# Substitutions at the strand edge of a carbohydrate-binding module

A cysteine, the last residue of the target chain, ended the strand along which the starting binder lay. The target was the putative carbohydrate-binding module of a glycosyl hydrolase family 98 protein, and the binder was a 93-residue miniprotein. All structures and outcomes below are model predictions, untested by experiment.

Target: MHAHSRVEYFTAGRCEQVTALVGLDDETGARGTVAFEIRADGERAAATGLLTNSQDAQELTADVSGARTVTLVVTDGGDGNDYDHADWADLKVTC

Starting binder: NGDPDGDFKVTLELTRKSSNRFRIRLSIKLRGKPETEFAVNAARGDADKVIDAFRQFLDAILSEGAGEAEEFREMVISMFAAPLELVMFAEDQ

Predicted starting complex, target first:
């Protein structure tokens, strides 16, 4: 099964923490699931698990100290391509 | 790690207010100096303008003409260009 995910890169090397407020946009009424992750050097540093559009936005906090690469990932739940409704409402990077 | 890493702290906060409105805050704490913040509101497509504004703000804090200040400014810009691009350009069509 194909996982549709969005992989983004930070090449910071000197950052300590990433915090984000994430969730699904209920605008289209589509039923979907997405998961948000913050990875540090390819390893999961924080994750929400699968979220539905009926859940409140979640706050992620990841300790990324020492990481050369920080990746923000959105993965659908494997039953659709609704990651277009994923929303990074607030992003904070402390370096 | 060494002392230079522990002697400064830079925080980028990027808040999406709507599909085309963003608030960007840069906060800097340097060794022996008070914390200073700079914030702007921006629209999609304004990432270059935000980066330029950060560069000017960093120049003002770091004293003009210092070689170390130039390296620090470029380091901060390089660490935050991708997050700005990610959030401010995330809605490709």
């Amino acid at each position: 099964m194909h996982a549709h995910s969005r992989v983004e890169y930070f090449t910071a090397g000197r950052c300590e923490q990433v915090t984000a407020l994430v969730g699904l946009d209920d605008e289209t009424g589509a039923r979907g699931t997405v998961a948000f992750e913050i990875r540090a050097d390819g390893e999961r540093a924080a994750a929400t698990g699968l979220l539905t559009n009926s859940q409140d936005a979640q706050e992620l906090t990841a300790d990324v100290s020492g990481a050369r690469t920080v990746t923000l990932v959105v993965t659908d739940g494997g039953d659709g391509n609704d990651y277009d409704h994923a929303d990074w409402a607030d992003l904070k990077v402390t370096c | 790690n060494g002392d230079p890493d522990g002697d400064f702290k830079v925080t980028l906060e990027l808040t999406r207010k709507s599909s085309n409105r963003f608030r960007i805050r840069l906060s800097i704490k340097l060794r022996g100096k008070p914390e200073t913040e700079f914030a702007v509101n921006a629209a999609r497509g304004d990432a270059d303008k935000v980066i330029d504004a950060f560069r000017q703000f960093l120049d003002a804090i770091l004293s003009e003409g210092a070689g170390e200040a130039e390296e620090f400014r470029e380091m901060v810009i390089s660490m935050f260009a991708a997050p700005l691009e990610l959030v401010m350009f995330a809605e490709d069509q």

The binder's first strand (the pairing strand) formed backbone hydrogen bonds from V10, L12 and L14 to target C95, V93 and L91, respectively. Its second helix lay alongside. Each step was compared with the parent sequence, the best design up to that point. Target residues are marked as such; all others are the binder's.

Step 1. Once L to I at position 12, K to A at 49 and I to L at 77 were introduced, predicted binding weakened. No reliable pose emerged. Only L12 had held the target steadily, through its backbone, so the contacts left the loss unexplained.

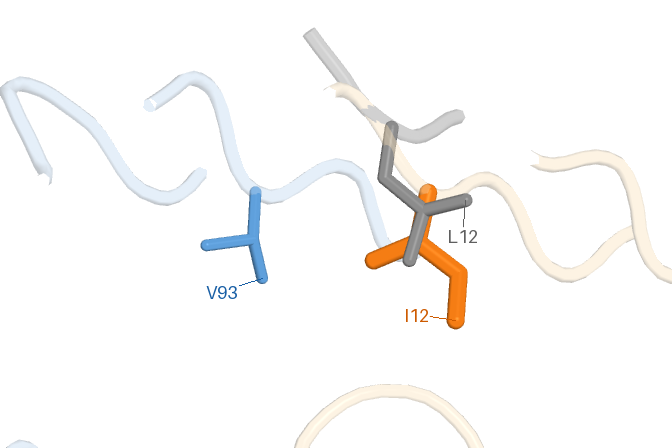
L to I at position 12 beside target V93, with the old side chain gray, the new one orange and target residues blue. Each close-up shows one of several predicted models, with close polar atoms joined by dashes; the text goes by what most predictions agree on, which may be fewer bonds.

Step 2. The binder carrying F to L at position 8, A to G at 82 and L to E at 86 was predicted to underperform the parent sequence. Its placement was uncertain. F8 had rested on target R14 and helix residue L86 on target L72, a greasy neighbor that probably suited glutamate poorly.

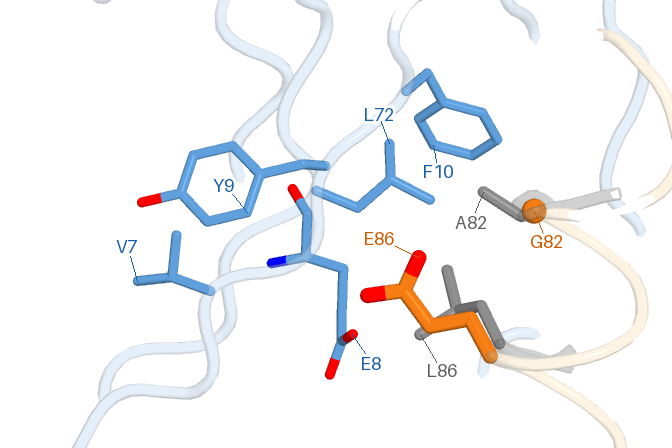
L to E at position 86 and A to G at 82, overlaid on the parent pose near target Y9 and L72.

Step 3. As for V to M at position 10, T to Y at 11, M to W at 79 and P to Y at 83, the binder was expected to bind worse. The model could not place it. V10 and M79 had both met target C95, where larger side chains may not have fitted.

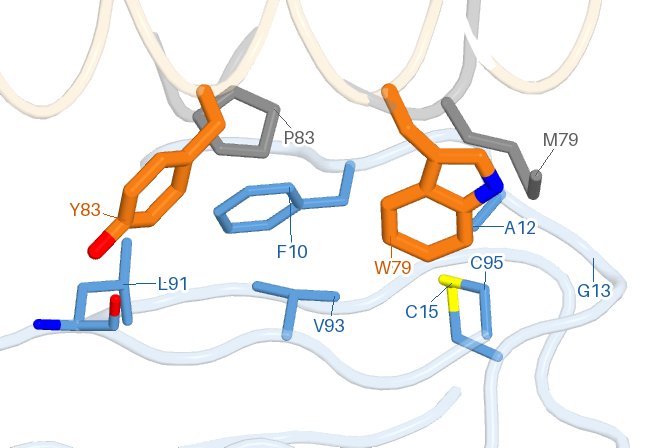
M to W at position 79 and P to Y at 83, overlaid on the parent pose near target L91, V93 and C95.

Step 4. The computed effect of P to E at position 4, T to W at 11, L to R at 86 and V to I at 87 was detrimental. No dependable complex formed. Tryptophan may have crowded target K92 and T94, which T11 had touched, while position 86 again became charged.

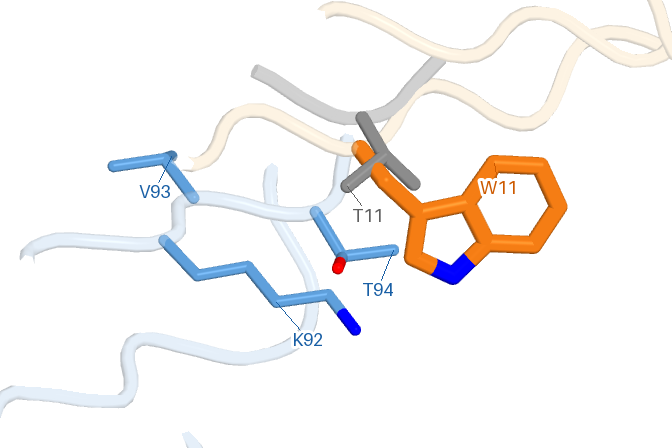
T to W at position 11, overlaid on the parent pose near target K92 and T94.

Step 5. With V to L at position 10, E to V at 13 and M to G at 79, the target was predicted to be held more weakly. The pose was unresolved. Glycine removed the side chain that had covered target C95, and could also have loosened the helix.

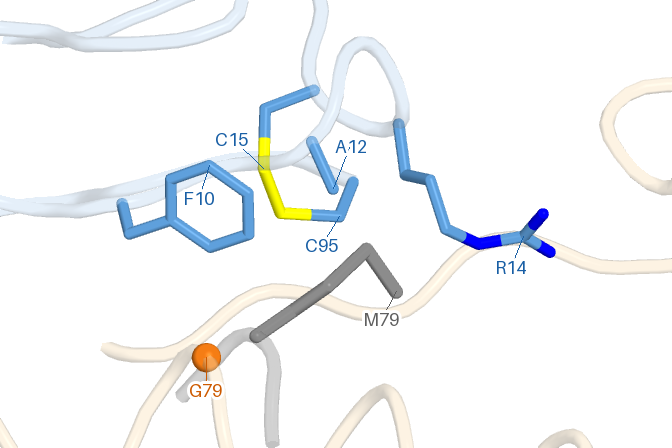
M to G at position 79 near target R14, C15 and C95.

Step 6. Modeling suggested that, upon V to A at position 10, L to V at 14, P to M at 83 and V to I at 87, the binder gained much affinity. The smaller strand residues kept their backbone bonds. Where P83 had grazed target L91, M83 packed against target Y9, L91 and V93, and I87 added target D90 to its contacts. A slimmer strand and a fuller helix may have fitted together better, although no substitution was tested alone. This became the parent sequence.

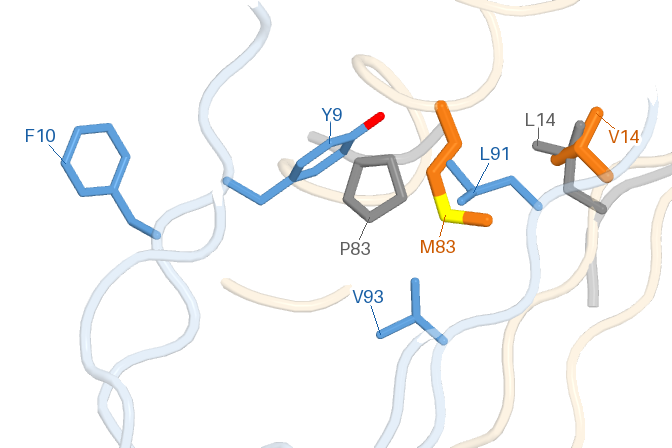
P to M at position 83 and L to V at 14 near target Y9, L91 and V93.

Step 7. Once L to G at position 12, M to I at 79, L to V at 86 and A to S at 90 were introduced, predicted binding tightened. G12 still paired with target V93. I79 kept target Y9 and V93 but released target C15 and C95, while V86 added target V7 and L91 to the existing contact with target W88. S90 made only glancing contact. Compact side chains plausibly let the helix settle against this hydrophobic surface, and the set was carried forward.

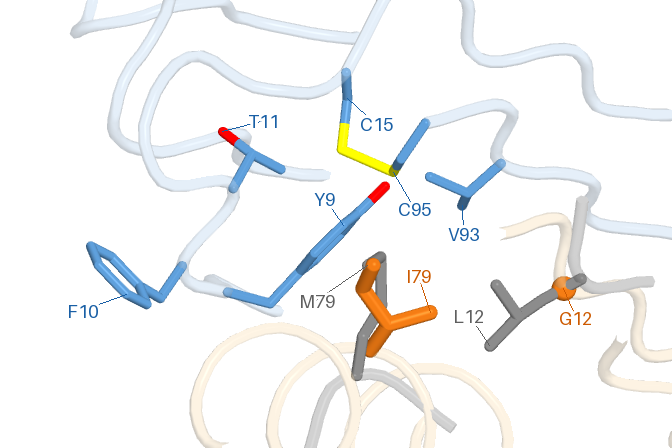
M to I at position 79 and L to G at 12 near target Y9, V93 and C95.

Step 8. The binder carrying E to P at position 71, M to H at 75, S to D at 78 and S to T at 90 was predicted to fall far below the parent sequence. Its pose changed. Positions 71 and 75 lost their hold around target F10 and A12, and position 78 traded a hydrogen bond to the backbone of target F10 for a salt bridge with target R14. Proline may also have distorted the helix.

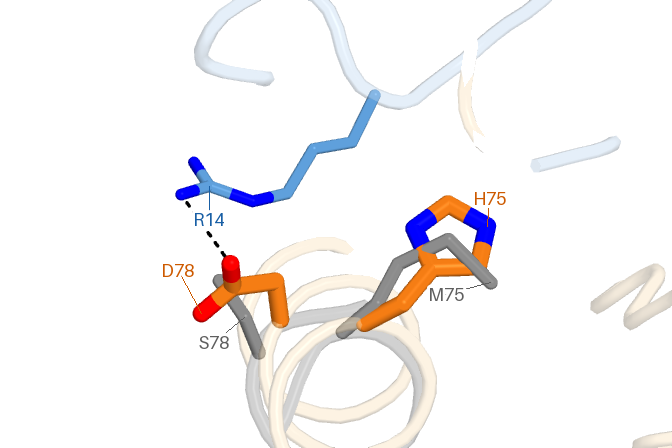
M to H at position 75 and S to D at 78 near target R14, with the parent overlaid on the variant's pose.

Step 9. As for G to W at position 6, A to M at 10, V to I at 14 and Q to L at 93, computed binding was far worse. No credible pose was found. Every enlargement of position 10 had now accompanied a loss, suggesting little room beside target C95.

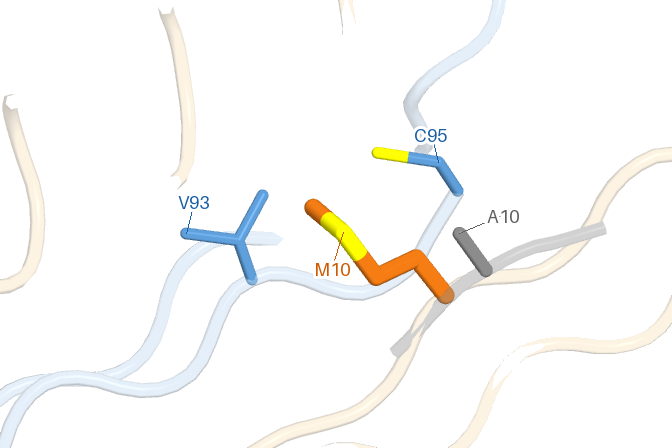
A to M at position 10, overlaid on the parent pose near target V93 and C95.

Step 10. The predicted effect of G to S at position 6, K to R at 9 and T to V at 11 was favorable. K9 had only brushed target C95, whereas R9 packed on it and formed a salt bridge with target E16. V11, a branched residue well suited to strands, touched target T94 as well as K92. S6 lightly met target R14. All three were retained.

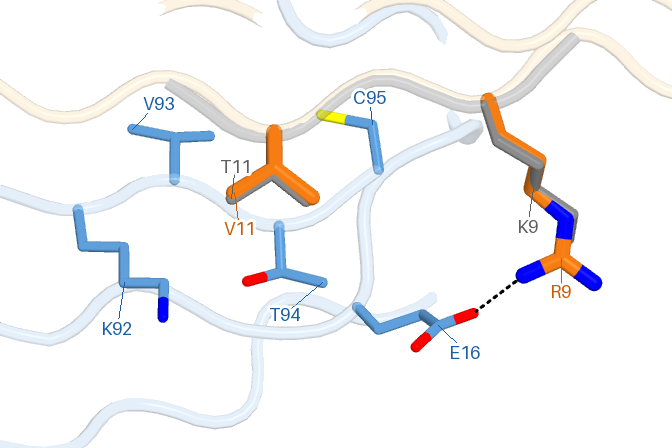
T to V at position 11 and K to R at 9 near target E16, K92, T94 and C95.

Step 11. With V to M at position 11, E to M at 71 and S to K at 78, the target was expected to be held far more weakly. Placement was unreliable. Methionine could not replace the salt bridge from E71 to target R14, and lysine lacked the short hydroxyl arm that had reached the backbone of target F10.

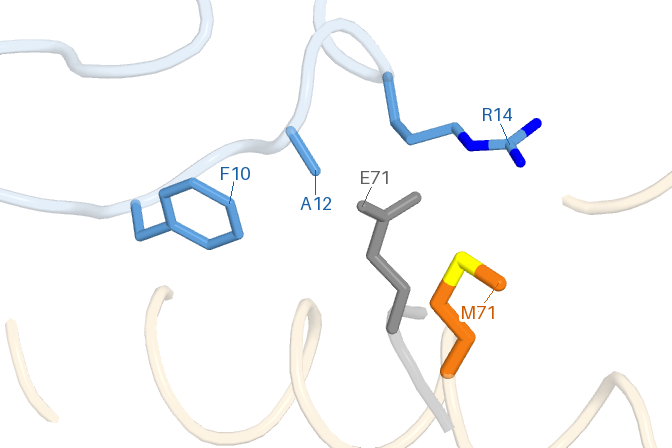
E to M at position 71 near target F10, A12 and R14.

Step 12. Modeling suggested that, upon E to K at position 13, E to P at 68 and F to I at 72, the binder lost much affinity. K13 removed a like-charge pairing with target D90 but sat against target K92, itself positive. P68 gave up a salt bridge with target R14, which the closer packing of I72 apparently did not offset.

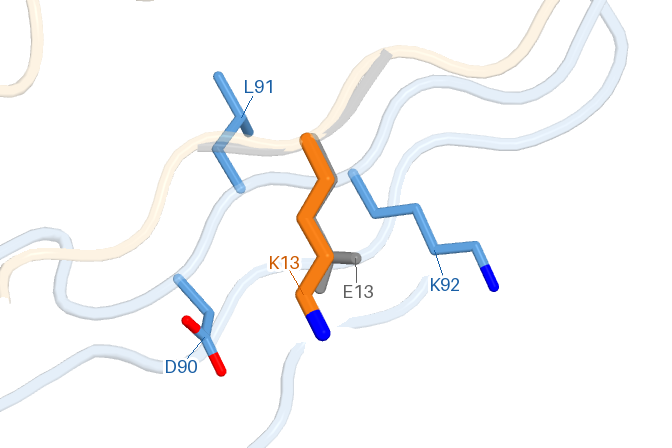
E to K at position 13 near target D90 and K92.

Step 13. Once F to V at position 8, T to L at 15, R to K at 16 and E to K at 74 were introduced, predicted binding weakened sharply. L15 lost the hydrogen bond to target D90. K16 kept the salt bridge with target D87 but not the packing and backbone bond with target A89, so charge alone seemed insufficient.

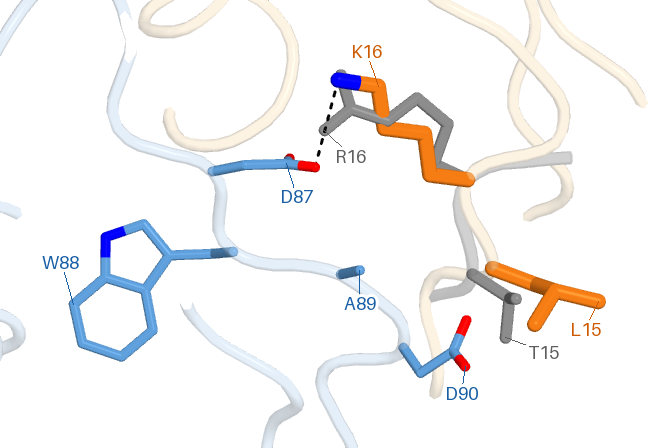
R to K at position 16 and T to L at 15 near target D87, A89 and D90.

Step 14. The binder carrying F to W at position 8, R to D at 16, E to A at 71 and S to P at 78 was predicted to trail the parent sequence badly. It had no settled pose. Aspartate would be expected to repel target D87, and alanine could not bridge to target R14.

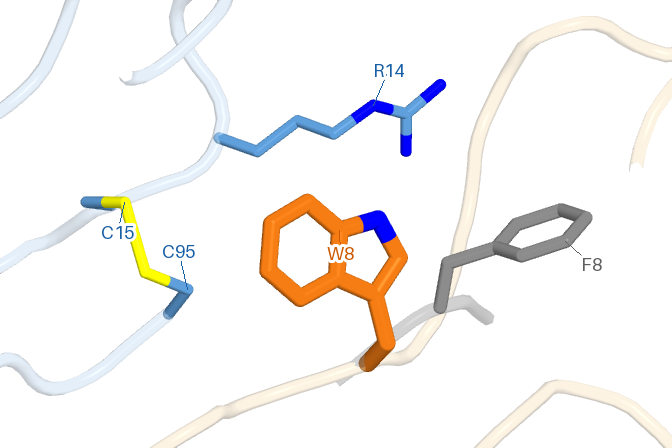
F to W at position 8, overlaid on the parent pose near target R14, C15 and C95.

Step 15. As for F to Q at position 8, V to S at 14, M to L at 75 and V to W at 86, modeled binding was much worse. No firm pose remained. M75 had nestled among target F10, T11, A12, R14, C15 and C95, a niche that may need its flexible, unbranched chain.

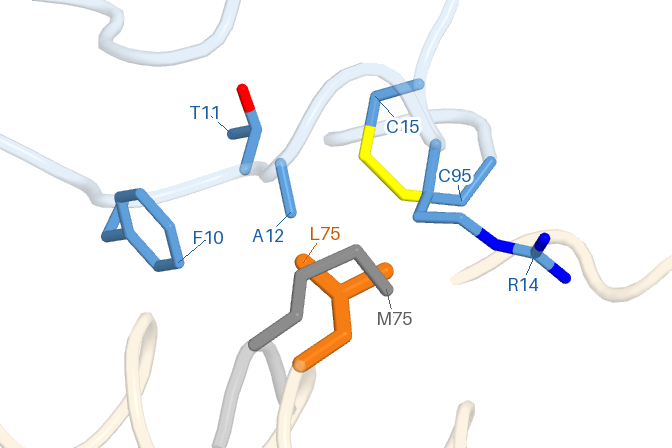
M to L at position 75 near target F10, A12, R14 and C95.

Step 16. The computed effect of R to K at position 16, M to Q at 75 and E to F at 85 was strongly detrimental. The binder could not be placed with certainty. Glutamine resembles methionine in length but is polar, perhaps a poor match for the niche by target C15 and C95.

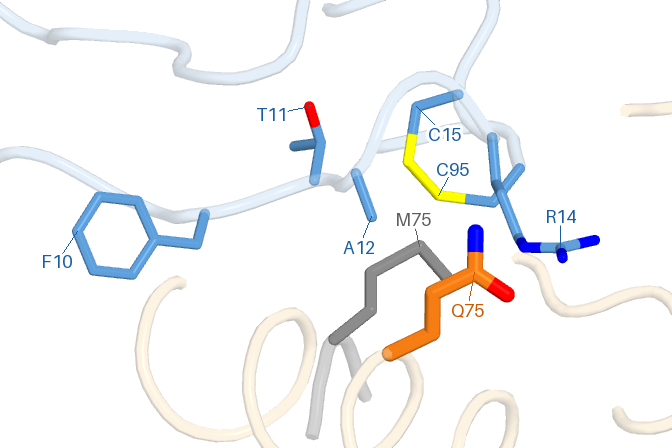
M to Q at position 75 near target F10, C15 and C95.

Step 17. With E to S at position 13, E to D at 68, S to N at 78 and E to R at 85, the predicted hold on the target was far weaker. The shorter D68 no longer reached target R14. N78 kept its hydrogen bond, but it and E71, E74 and M75 stopped packing on target F10, suggesting that the helix had shifted.

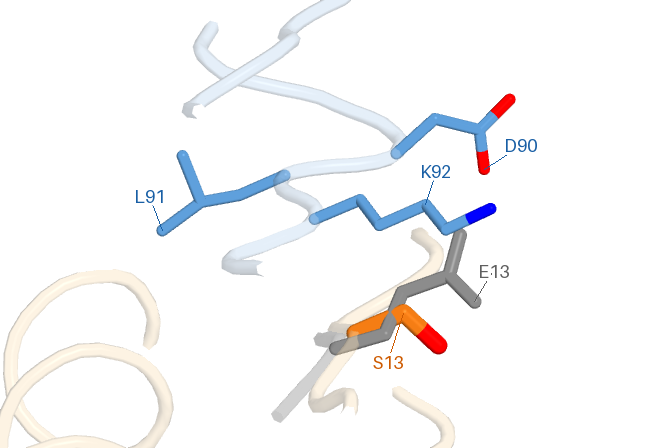
E to S at position 13 near target D90 and K92.

Step 18. Modeling suggested that, upon E to S at position 71, V to Y at 86 and D to T at 92, affinity dropped steeply. Y86 gained a hydrogen bond to target W88 but left target L91. S71 only hydrogen-bonded to target R14, and E68 lost its salt bridge too, which probably outweighed the added contacts.

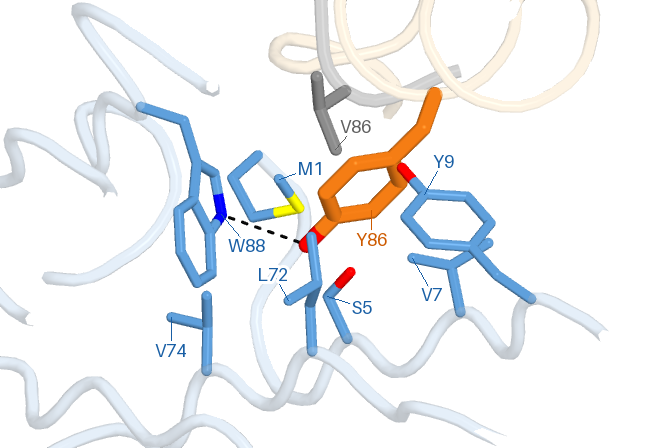
V to Y at position 86 near target V7, L72 and W88.

Step 19. Once F to L at position 72, I to L at 79 and E to R at 91 were introduced, predicted binding became far weaker. L79 kept target Y9 and V93, and new salt bridges joined R91 to target D25 and E27, and D7 to target R14. Some packing by V11, E13 and E68 disappeared, but the contacts did not clearly explain so large a loss.

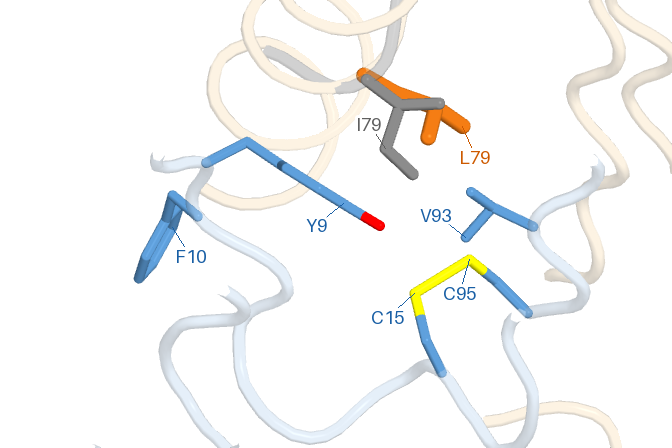
I to L at position 79 near target Y9 and V93.

The best design was that of step 10, which combined the substitutions of steps 6, 7 and 10. It was predicted to bind far better than the starting binder, with a confidently modeled interface.

Final binder: NGDPDSDFRAVGEVTRKSSNRFRIRLSIKLRGKPETEFAVNAARGDADKVIDAFRQFLDAILSEGAGEAEEFREMVISIFAAMLEVIMFSEDQ

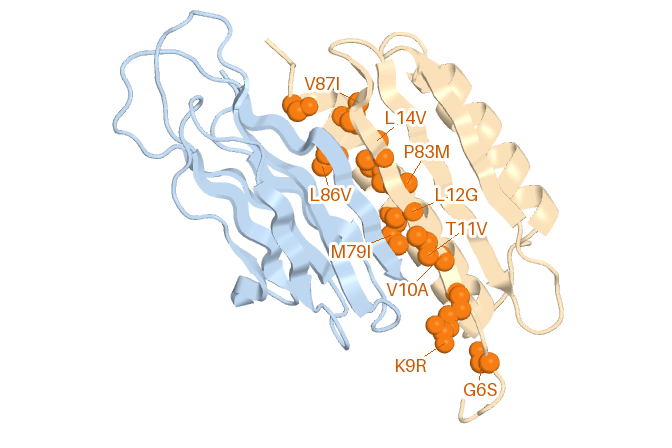
The final complex, with the target pale blue, the binder pale orange and side chains that differ from the start as orange spheres.

Substitutions came in groups, so single-position preferences remained inferences. The predictions favored a strand paired with target C95, V93 and L91 through small residues (A10, G12 and V14), with a compact V11 between them. Arginines at positions 9 and 16 met target E16 and D87, and T15 hydrogen-bonded to target D90.

On the helix, they favored glutamates at 68 and 71 for target R14, methionine at 75 in the adjoining niche, and serine at 78 for the backbone of target F10. Compact hydrophobic residues at 79 and 86 covered target V7, Y9, W88, L91 and V93. The predictions argued against bulk at 10 and 11, charged or aromatic residues at 86, new prolines in the helix, and replacement of R16, M75 or either glutamate beside target R14.